# Nanobody substitutions against a large polyvalent protein associated domain-containing protein

A helical tryptophan is the most distinctive residue of the site, which takes in helices, strands and the loops between them. The target is a large polyvalent protein associated domain-containing protein from Eubacteriales, possibly just one domain of it, and the binder is a 116-residue nanobody.

Target sequence: MSDIEEILAALTPKWFDRATVYTGSEGEFRYRFRREKETVSAAVYTRLCYEKAEDVEEREFPRDEQGVESLRQWVAERYQSFLSSNKG

Starting nanobody: QVQLQESGGGLVQAGGSLRLSCAASGNIASIKFMGWYRQAPGKEREFVAGILRRIESWADSVKGRFTISRDNAKNTVYLQMNSLKPEDTAVYYCAAEDSYTDTVYWGQGTQVTVSS

Computed backbone of the complex, before any changes:
């Protein structure tokens, strides 16, 4: 399990009640979550901050157990895609 | 048991900066979250900023002004507070959460006072 997968495994719906904005990174790969009323918006991007990055991909997930699991899987998939693009 | 030691509080003029530190010791292997809450007189304690593993989070009122970081070798979390305002005046408490037991440990608090 990569560091990002282990880090994301700790995410739960209750954890998102704490704050509105959450950010993290793994090297040049970056991710941001924003808690909404019934969803969490997730963004992935590289190198720059969220507001300036030109490669932002965003997706919304429900704030229930299945939605947060889908969020974790989506971010992990995007990270693996990032690693593949940066090989060699 | 987990012990938390805060430092770095004080008096500063509006627009100024302070850096808070919180060092954790004891049975810290299960501590995945560390962060800061604050409590102004007559108000409830509120979340300020925290780190869960490597994920950082902030309250809306401090976004863009405060930065949180962690030194894993020292088991210490830092809160860099910039562009301080009088409404940031509070006792700041370090918190650490044991992910296995859901136990929350608190520091004694450090006073931050922002004068106009």
């Amino acid at each position: 399990m990569s560091d990002i997968e282990e880090i994301l495994a700790a995410l739960t719906p209750k954890w998102f009640d704490r704050a509105t904005v959450y950010t993290g990174s793994e090297g040049e790969f970056r991710y941001r979550f924003r808690r909404e009323k019934e969803t969490v918006s997730a963004a992935v991007y590289t190198r720059l901050c969220y507001e300036k990055a030109e490669d932002v991909e965003e997706r919304e997930f429900p704030r229930d157990e299945q939605g947060v699991e889908s969020l974790r899987q989506w971010v992990a998939e995007r990270y693996q895609s990032f690693l593949s693009s940066n090989k060699g | 048991q987990v012990q938390l030691q805060e430092s770095g509080g004080g008096l500063v003029q509006a627009g100024g900066s302070l850096r808070l530190s919180c060092a954790a010791s004891g049975n810290i292997a299960s501590i995945k979250f560390m962060g800061w809450y604050r409590q102004a007189p007559g108000k409830e304690r509120e979340f300020v900023a925290g780190i869960l593993r490597r994920i950082e989070s902030w309250a809306d009122s401090v976004k863009g002004r405060f930065t949180i970081s962690r030194d894993n070798a020292k088991n210490t979390v830092y809160l860099q507070m910039n562009s301080l305002k009088p409404e940031d005046t509070a006792v700041y408490y370090c918190a650490a959460e044991d992910s296995y037991t859901d136990t929350v440990y608190w520091g004694q608090g450090t006073q931050v006072t922002v004068s106009s």

All structures and effects on binding come from a prediction model, so they are plausible guesses rather than measurements. Each mutant carries one substitution and is compared with the reference, the best design up to that point. Nanobody residues are numbered sequentially along the chain, without an antibody numbering scheme.

## 1. R53A

R53A, in CDR2 of the nanobody, leaves predicted binding essentially unchanged. The model cannot place the starting design on the target with confidence, and the same holds once the long, charged arginine is cut back to alanine. There are no reliable contacts to compare, and the starting design remains the reference.

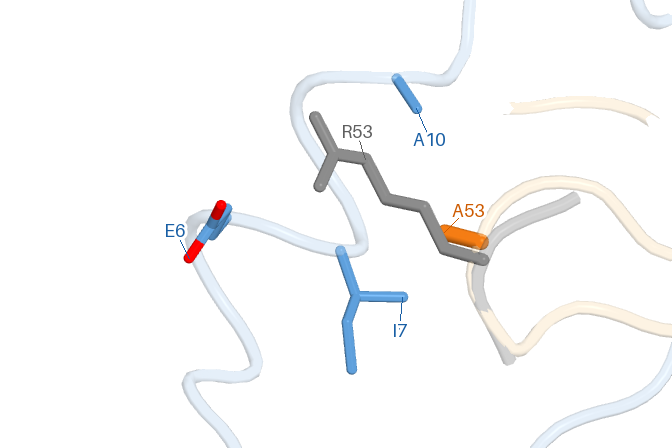
R53A near target E6, I7 and A10, with the old side chain in gray, the new one in orange and target residues in blue. Here and below, any dashes link polar atoms that lie close in one sampled model; the text follows the consensus of the predictions, so the two can differ.

## 2. E56L

The CDR2 substitution E56L is predicted to improve binding. Where the glutamate version has no dependable placement, L56 forms a backbone-to-backbone hydrogen bond with T23, in a target strand.

The side chain takes no part in that bond, so its effect is probably indirect. An uncharged residue may sit more easily beside the strand, or better support the extended backbone that such pairing needs. This mutant becomes the reference.

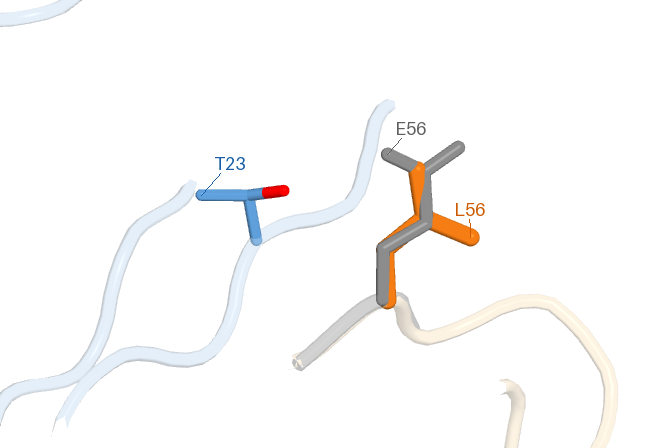
E56L beside target T23.

## 3. S57F

With S57F, at the next CDR2 position, predicted affinity is much higher. The serine touches only target Y22, whereas the phenylalanine lies against W15, R18, A19 and Y22. A large nonpolar ring suits this patch of aromatic rings, an alanine methyl and the aliphatic stem of an arginine.

The surrounding interface changes too. Nanobody Y37 gains a hydrogen bond to target R18, L52 reaches target L11 and I55 meets target Y22, while nanobody F47 leaves target A19. The ring plausibly anchors the loop so that its neighbors can settle. F57 is carried forward.

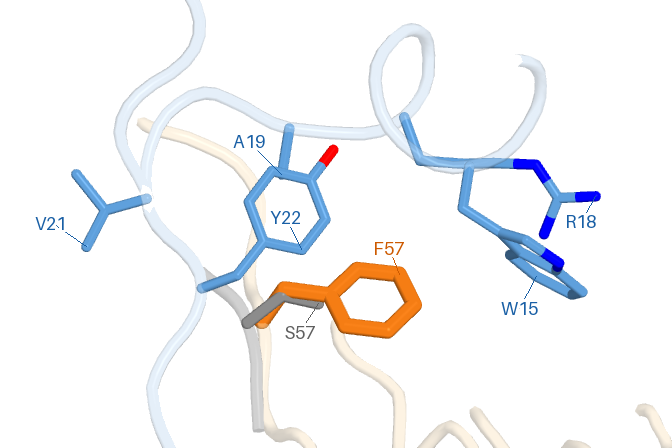
S57F among target W15, R18, A19, V21 and Y22.

## 4. F57Y

F57Y makes the nanobody far less likely to bind, by the model. The tyrosine touches the same target residues as the phenylalanine, W15, R18, A19 and Y22, so the contacts do not account for the drop. One possibility is that the added hydroxyl is crowded, or is shielded from water without finding a hydrogen-bond partner. The reference keeps F57.

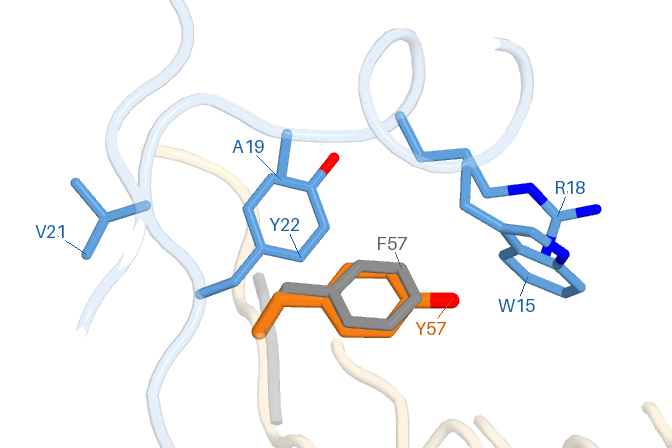
F57Y with target W15, R18, A19, V21 and Y22.

## 5. W58F

The W58F mutant, altered at the end of CDR2, is expected to be a stronger binder. The tryptophan only grazes target A19, V21 and T23, and the phenylalanine makes similarly light contact with A19 and V21.

No new interaction explains the gain, though the smaller ring may be easier to accommodate beside the target strand. The reference now carries L56, F57 and F58.

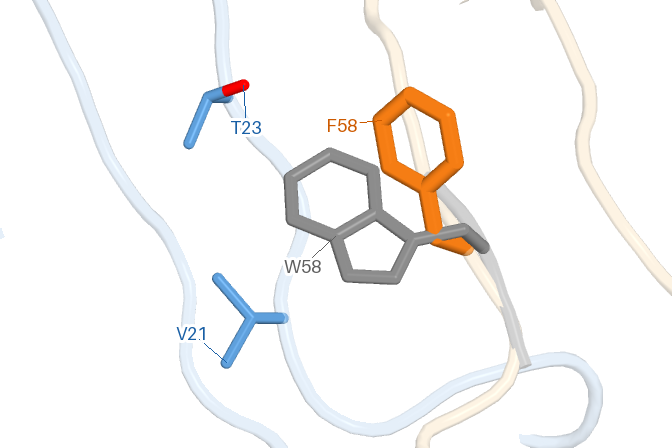
W58F next to target V21 and T23.

## 6. I55Q

I55Q, in CDR2, is predicted to impair binding severely. The isoleucine nestles among target I7, L11, Y22 and Y31, a hydrophobic cluster that joins helix, loop and strands. The glutamine touches just E6 and I7, and the nanobody adopts a different pose.

A polar amide is a poor match for that cluster, and losing the nonpolar anchor probably lets the binder shift. I55 stays.

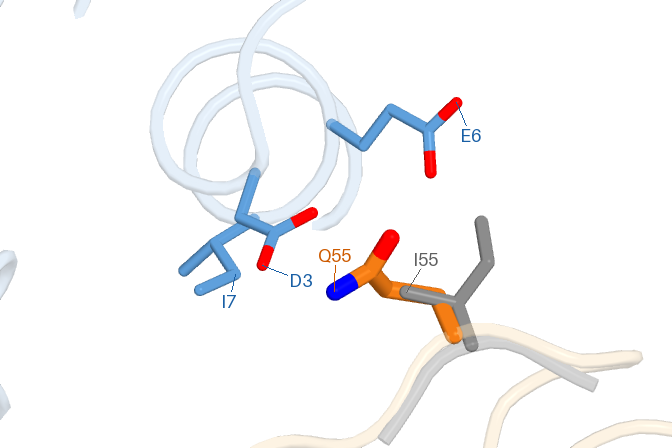
I55Q near target D3, E6 and I7, with the old binder laid onto the new pose.

## 7. F57P

The F57P mutant ranks far lower than the reference. The phenylalanine's contacts with target W15, R18, A19 and Y22 give way to a complex that the model can no longer position reliably.

Proline cannot reach as far as the aromatic ring. It also constrains the backbone right beside nanobody L56, which pairs with target T23, and either effect could contribute. The substitution is dropped.

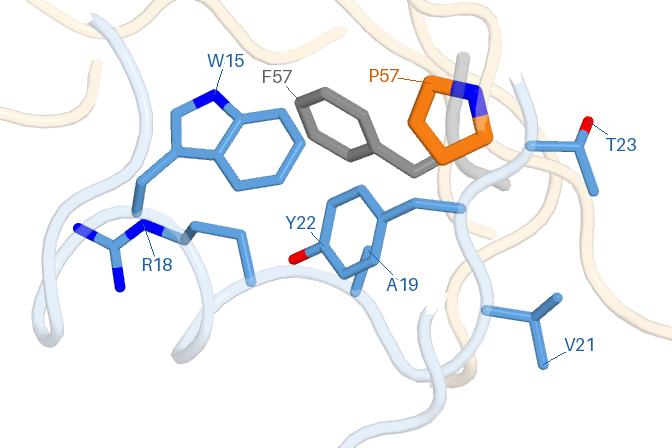
F57P with target W15, R18, A19 and V21 to T23.

## 8. L52S

Predicted affinity is much lower with L52S, also in CDR2. The leucine rests against target A10, L11 and W15, while the small, polar serine has no consistent contact with the target.

Elsewhere, nanobody F33 moves from target W15 to R18, Y37 loses its hydrogen bond to target R18, and F47 picks up target A19. Nanobody R54 trades contact with target I7 for a salt bridge to D3. These new contacts apparently cannot make up for the lost hydrophobic packing, and L52 is retained.

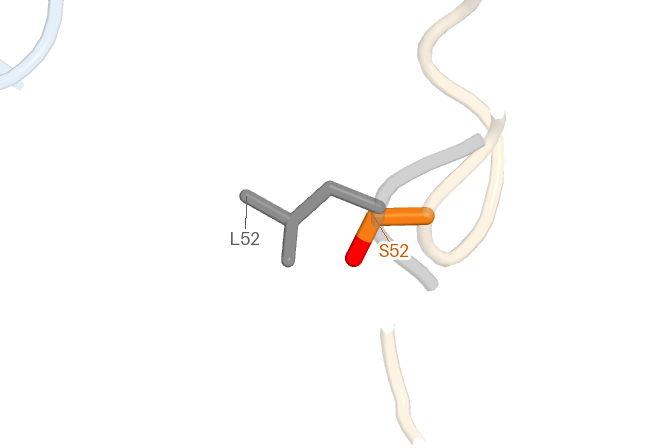
L52S, with the old binder laid onto the new pose and no target residue close enough to be drawn.

## 9. L56Y

L56Y makes no clear difference to predicted affinity. Tyrosine keeps the backbone hydrogen bond that leucine makes with target T23. Farther away, nanobody K32 comes close to the like-charged target K14, and nanobody E97 loses its salt bridge to target R18.

Two quite different uncharged side chains serve about equally, consistent with a position that works mainly through its backbone. The reference keeps L56.

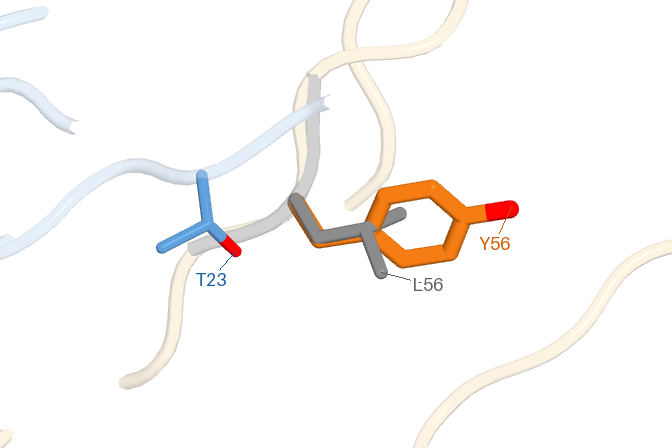
L56Y beside target T23.

## 10. D102N

With D102N, in CDR3, the nanobody is about as likely to bind as before, by the model. The aspartate forms a salt bridge with target K14, and the neutral asparagine only brushes that lysine.

The ion pair seems to contribute little, perhaps because water competes for it or because nanobody E97 also pairs with K14 in the reference. D102 remains.

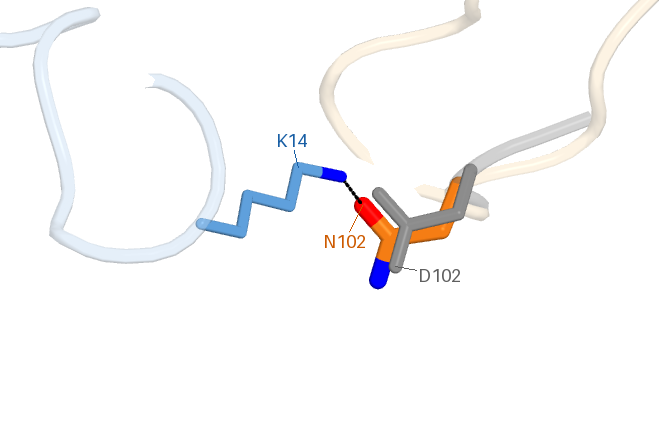
D102N near target K14.

## 11. F57L

F57L is expected to give a weaker binder. Leucine preserves the contacts with target W15, A19 and Y22 but no longer reaches R18. Nanobody F58 gains backbone hydrogen bonds with target T20 and V21, and F47 touches target A19, while nanobody D60 loses its hydrogen bond to T20.

The penalty is milder than for tyrosine or proline. This suggests that a nonpolar side chain of reasonable size does part of the job, but the flat phenyl ring fills the space better. F57 is kept.

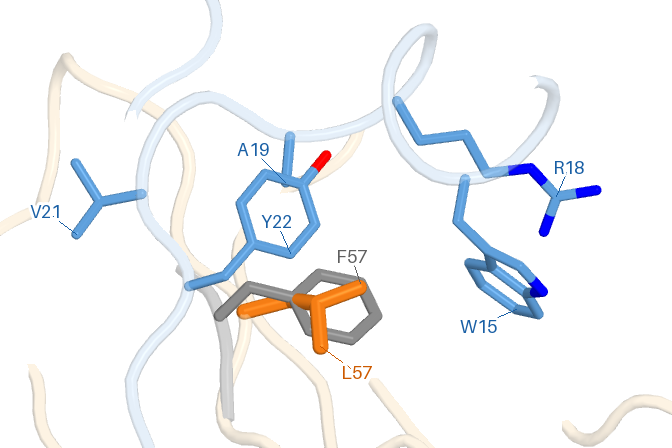
F57L among target W15, R18, A19, V21 and Y22.

## 12. D102A

The D102A mutant ranks level with the reference. Alanine gives up the aspartate's salt bridge to target K14 and makes no lasting contact of its own. The bridge between nanobody E97 and target R18 also disappears.

Together with D102N, this indicates that the model does not need a charge at position 102. The reference is unchanged.

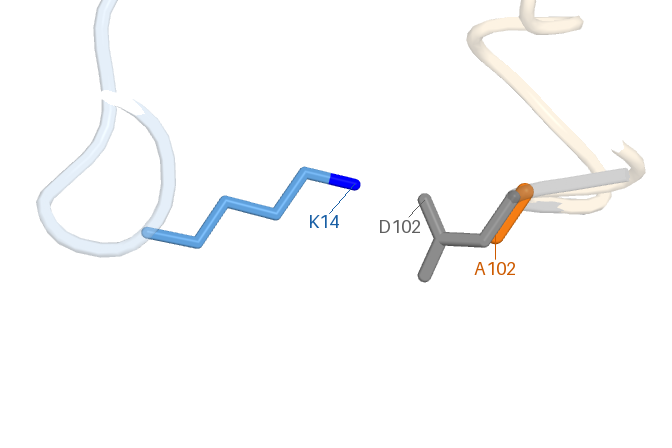
D102A near target K14.

## 13. I55M

I55M lowers predicted affinity sharply. Like isoleucine, methionine touches target I7, Y22 and Y31, but it misses L11 and extends to target W15 and F33.

Around it, nanobody L52 gains target I7 and loses A10, while R53 contacts target D3 and R54 forms a salt bridge with it. Nanobody F33 comes off target W15, and the hydrogen bond from Y37 to target R18 is lost. Hydrophobicity alone seems insufficient here: the longer, flexible chain may disturb a fit that compact isoleucine supports. I55 stays in place.

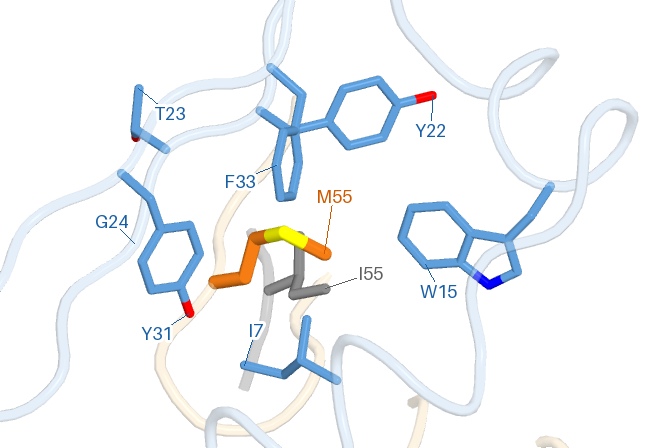
I55M with target residues including I7, W15, Y22, Y31 and F33.

## 14. R53N

R53N is predicted to have little effect on binding. In the reference, the arginine hydrogen-bonds to the backbone of target E6 and lies along I7 and A10. The asparagine bonds to the backbone of I7 instead and still touches that residue, although nanobody I55 loses its own contact with I7.

A shorter, neutral polar group appears to serve equally well against this helix. The reference retains R53.

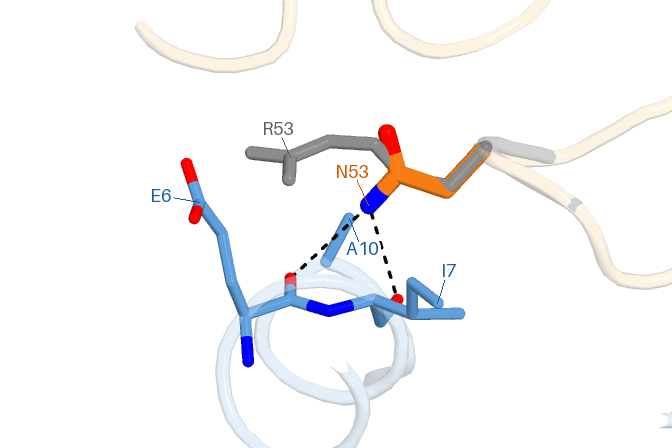
R53N beside target E6, I7 and A10.

## 15. L52I

By the model, L52I leaves the nanobody less likely to bind. Isoleucine keeps the leucine's contacts with target A10 and W15 but falls short of L11. Nanobody E97 loses its salt bridge to target R18, though L56Y and D102A lose it too without a clear cost.

Shape is therefore the likelier cause, since isoleucine branches closer to the backbone. The decline is smaller than with serine, as expected if some nonpolar packing survives. L52 is kept.

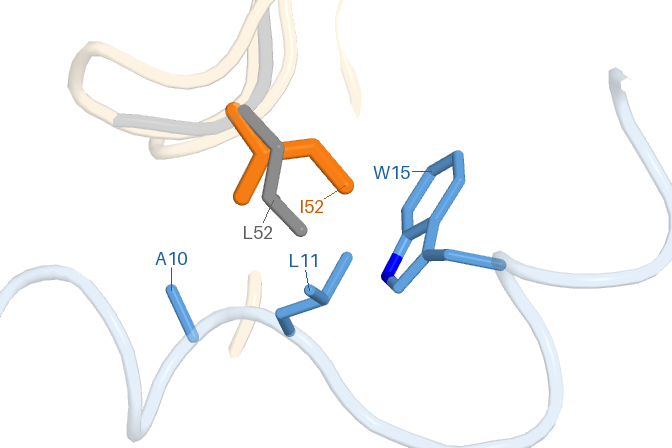
L52I against target A10, L11 and W15.

## 16. F57Y

F57Y, this time in the reference that carries F58, is again expected to be a much weaker binder. The tyrosine keeps target R18, A19 and Y22 but loses the phenylalanine's contact with W15.

The earlier F57Y mutant keeps W15 and also falls steeply, so that loss cannot be the whole explanation. A poorly accommodated hydroxyl would fit both results. F57 stays.

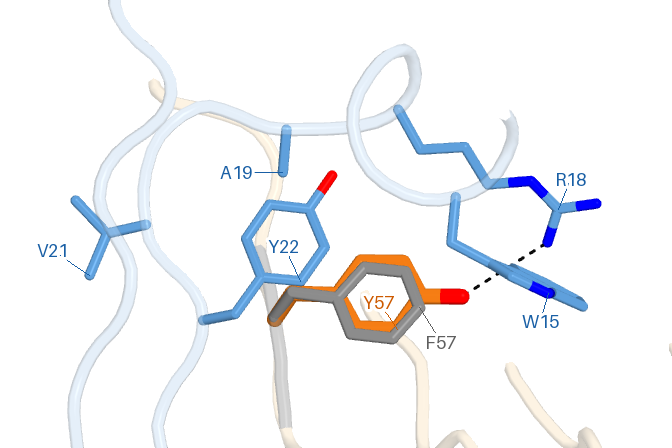
F57Y alongside target W15, R18, A19, V21 and Y22.

## 17. I55Y

The I55Y mutant ranks well below the reference, by a large margin. The isoleucine's contacts with target I7, L11, Y22 and Y31 all vanish, and the tyrosine touches only E6 in a changed pose. The bulky ring probably cannot fit into the hydrophobic cluster, and the substitution is not carried forward.

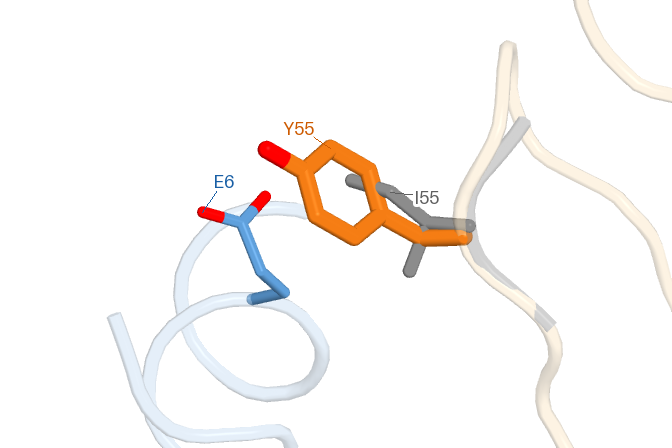
I55Y near target E6, with the old binder laid onto the new pose.

## The final design and what the target favors

The best design overall is mutant 5, which combines E56L, S57F and W58F. It ranks far higher than the starting nanobody, and its predicted interface is confident.

Final nanobody: QVQLQESGGGLVQAGGSLRLSCAASGNIASIKFMGWYRQAPGKEREFVAGILRRILFFADSVKGRFTISRDNAKNTVYLQMNSLKPEDTAVYYCAAEDSYTDTVYWGQGTQVTVSS

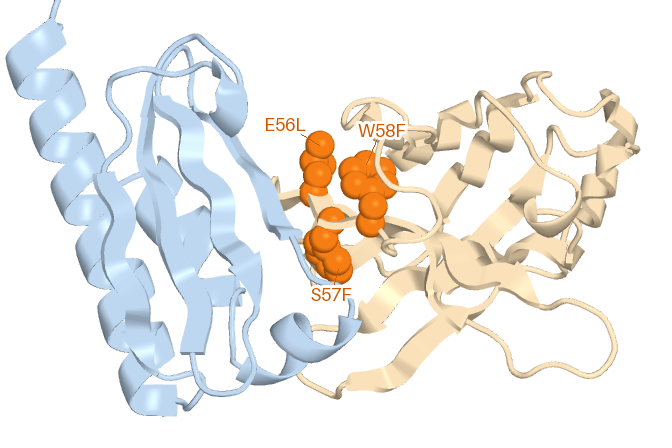
The whole final complex, with the target in pale blue, the binder in pale orange and the side chains that differ from the start as orange spheres.

The predictions favor a closely fitted, nonpolar CDR2, with three nanobody positions carrying the interface. Position 57 prefers phenylalanine against target W15, R18, A19 and Y22. Position 55 prefers isoleucine among target I7, L11, Y22 and Y31, and position 52 prefers leucine against target A10, L11 and W15.

Beside these, nanobody position 56 pairs its backbone with target T23 and accepts leucine or tyrosine, with leucine favored over the original glutamate. At position 58, phenylalanine is favored over tryptophan, for reasons the contacts leave open.

The charges on nanobody R53 and D102 appear dispensable. Other modelled contacts come from nanobody residues that are never substituted, so their worth is uncertain: F33 with target W15, Y37 and F47 with R18, R54 with I7 and E26, D60 with T20, and E97 with K14, W15 and R18.

At the three anchors, the predictions argue against polar groups, against proline at 57 and against a bulky ring at 55. Even the conservative changes L52I, I55M and F57L lower predicted affinity, so this site appears to ask for the particular shape of each side chain as well as its hydrophobicity.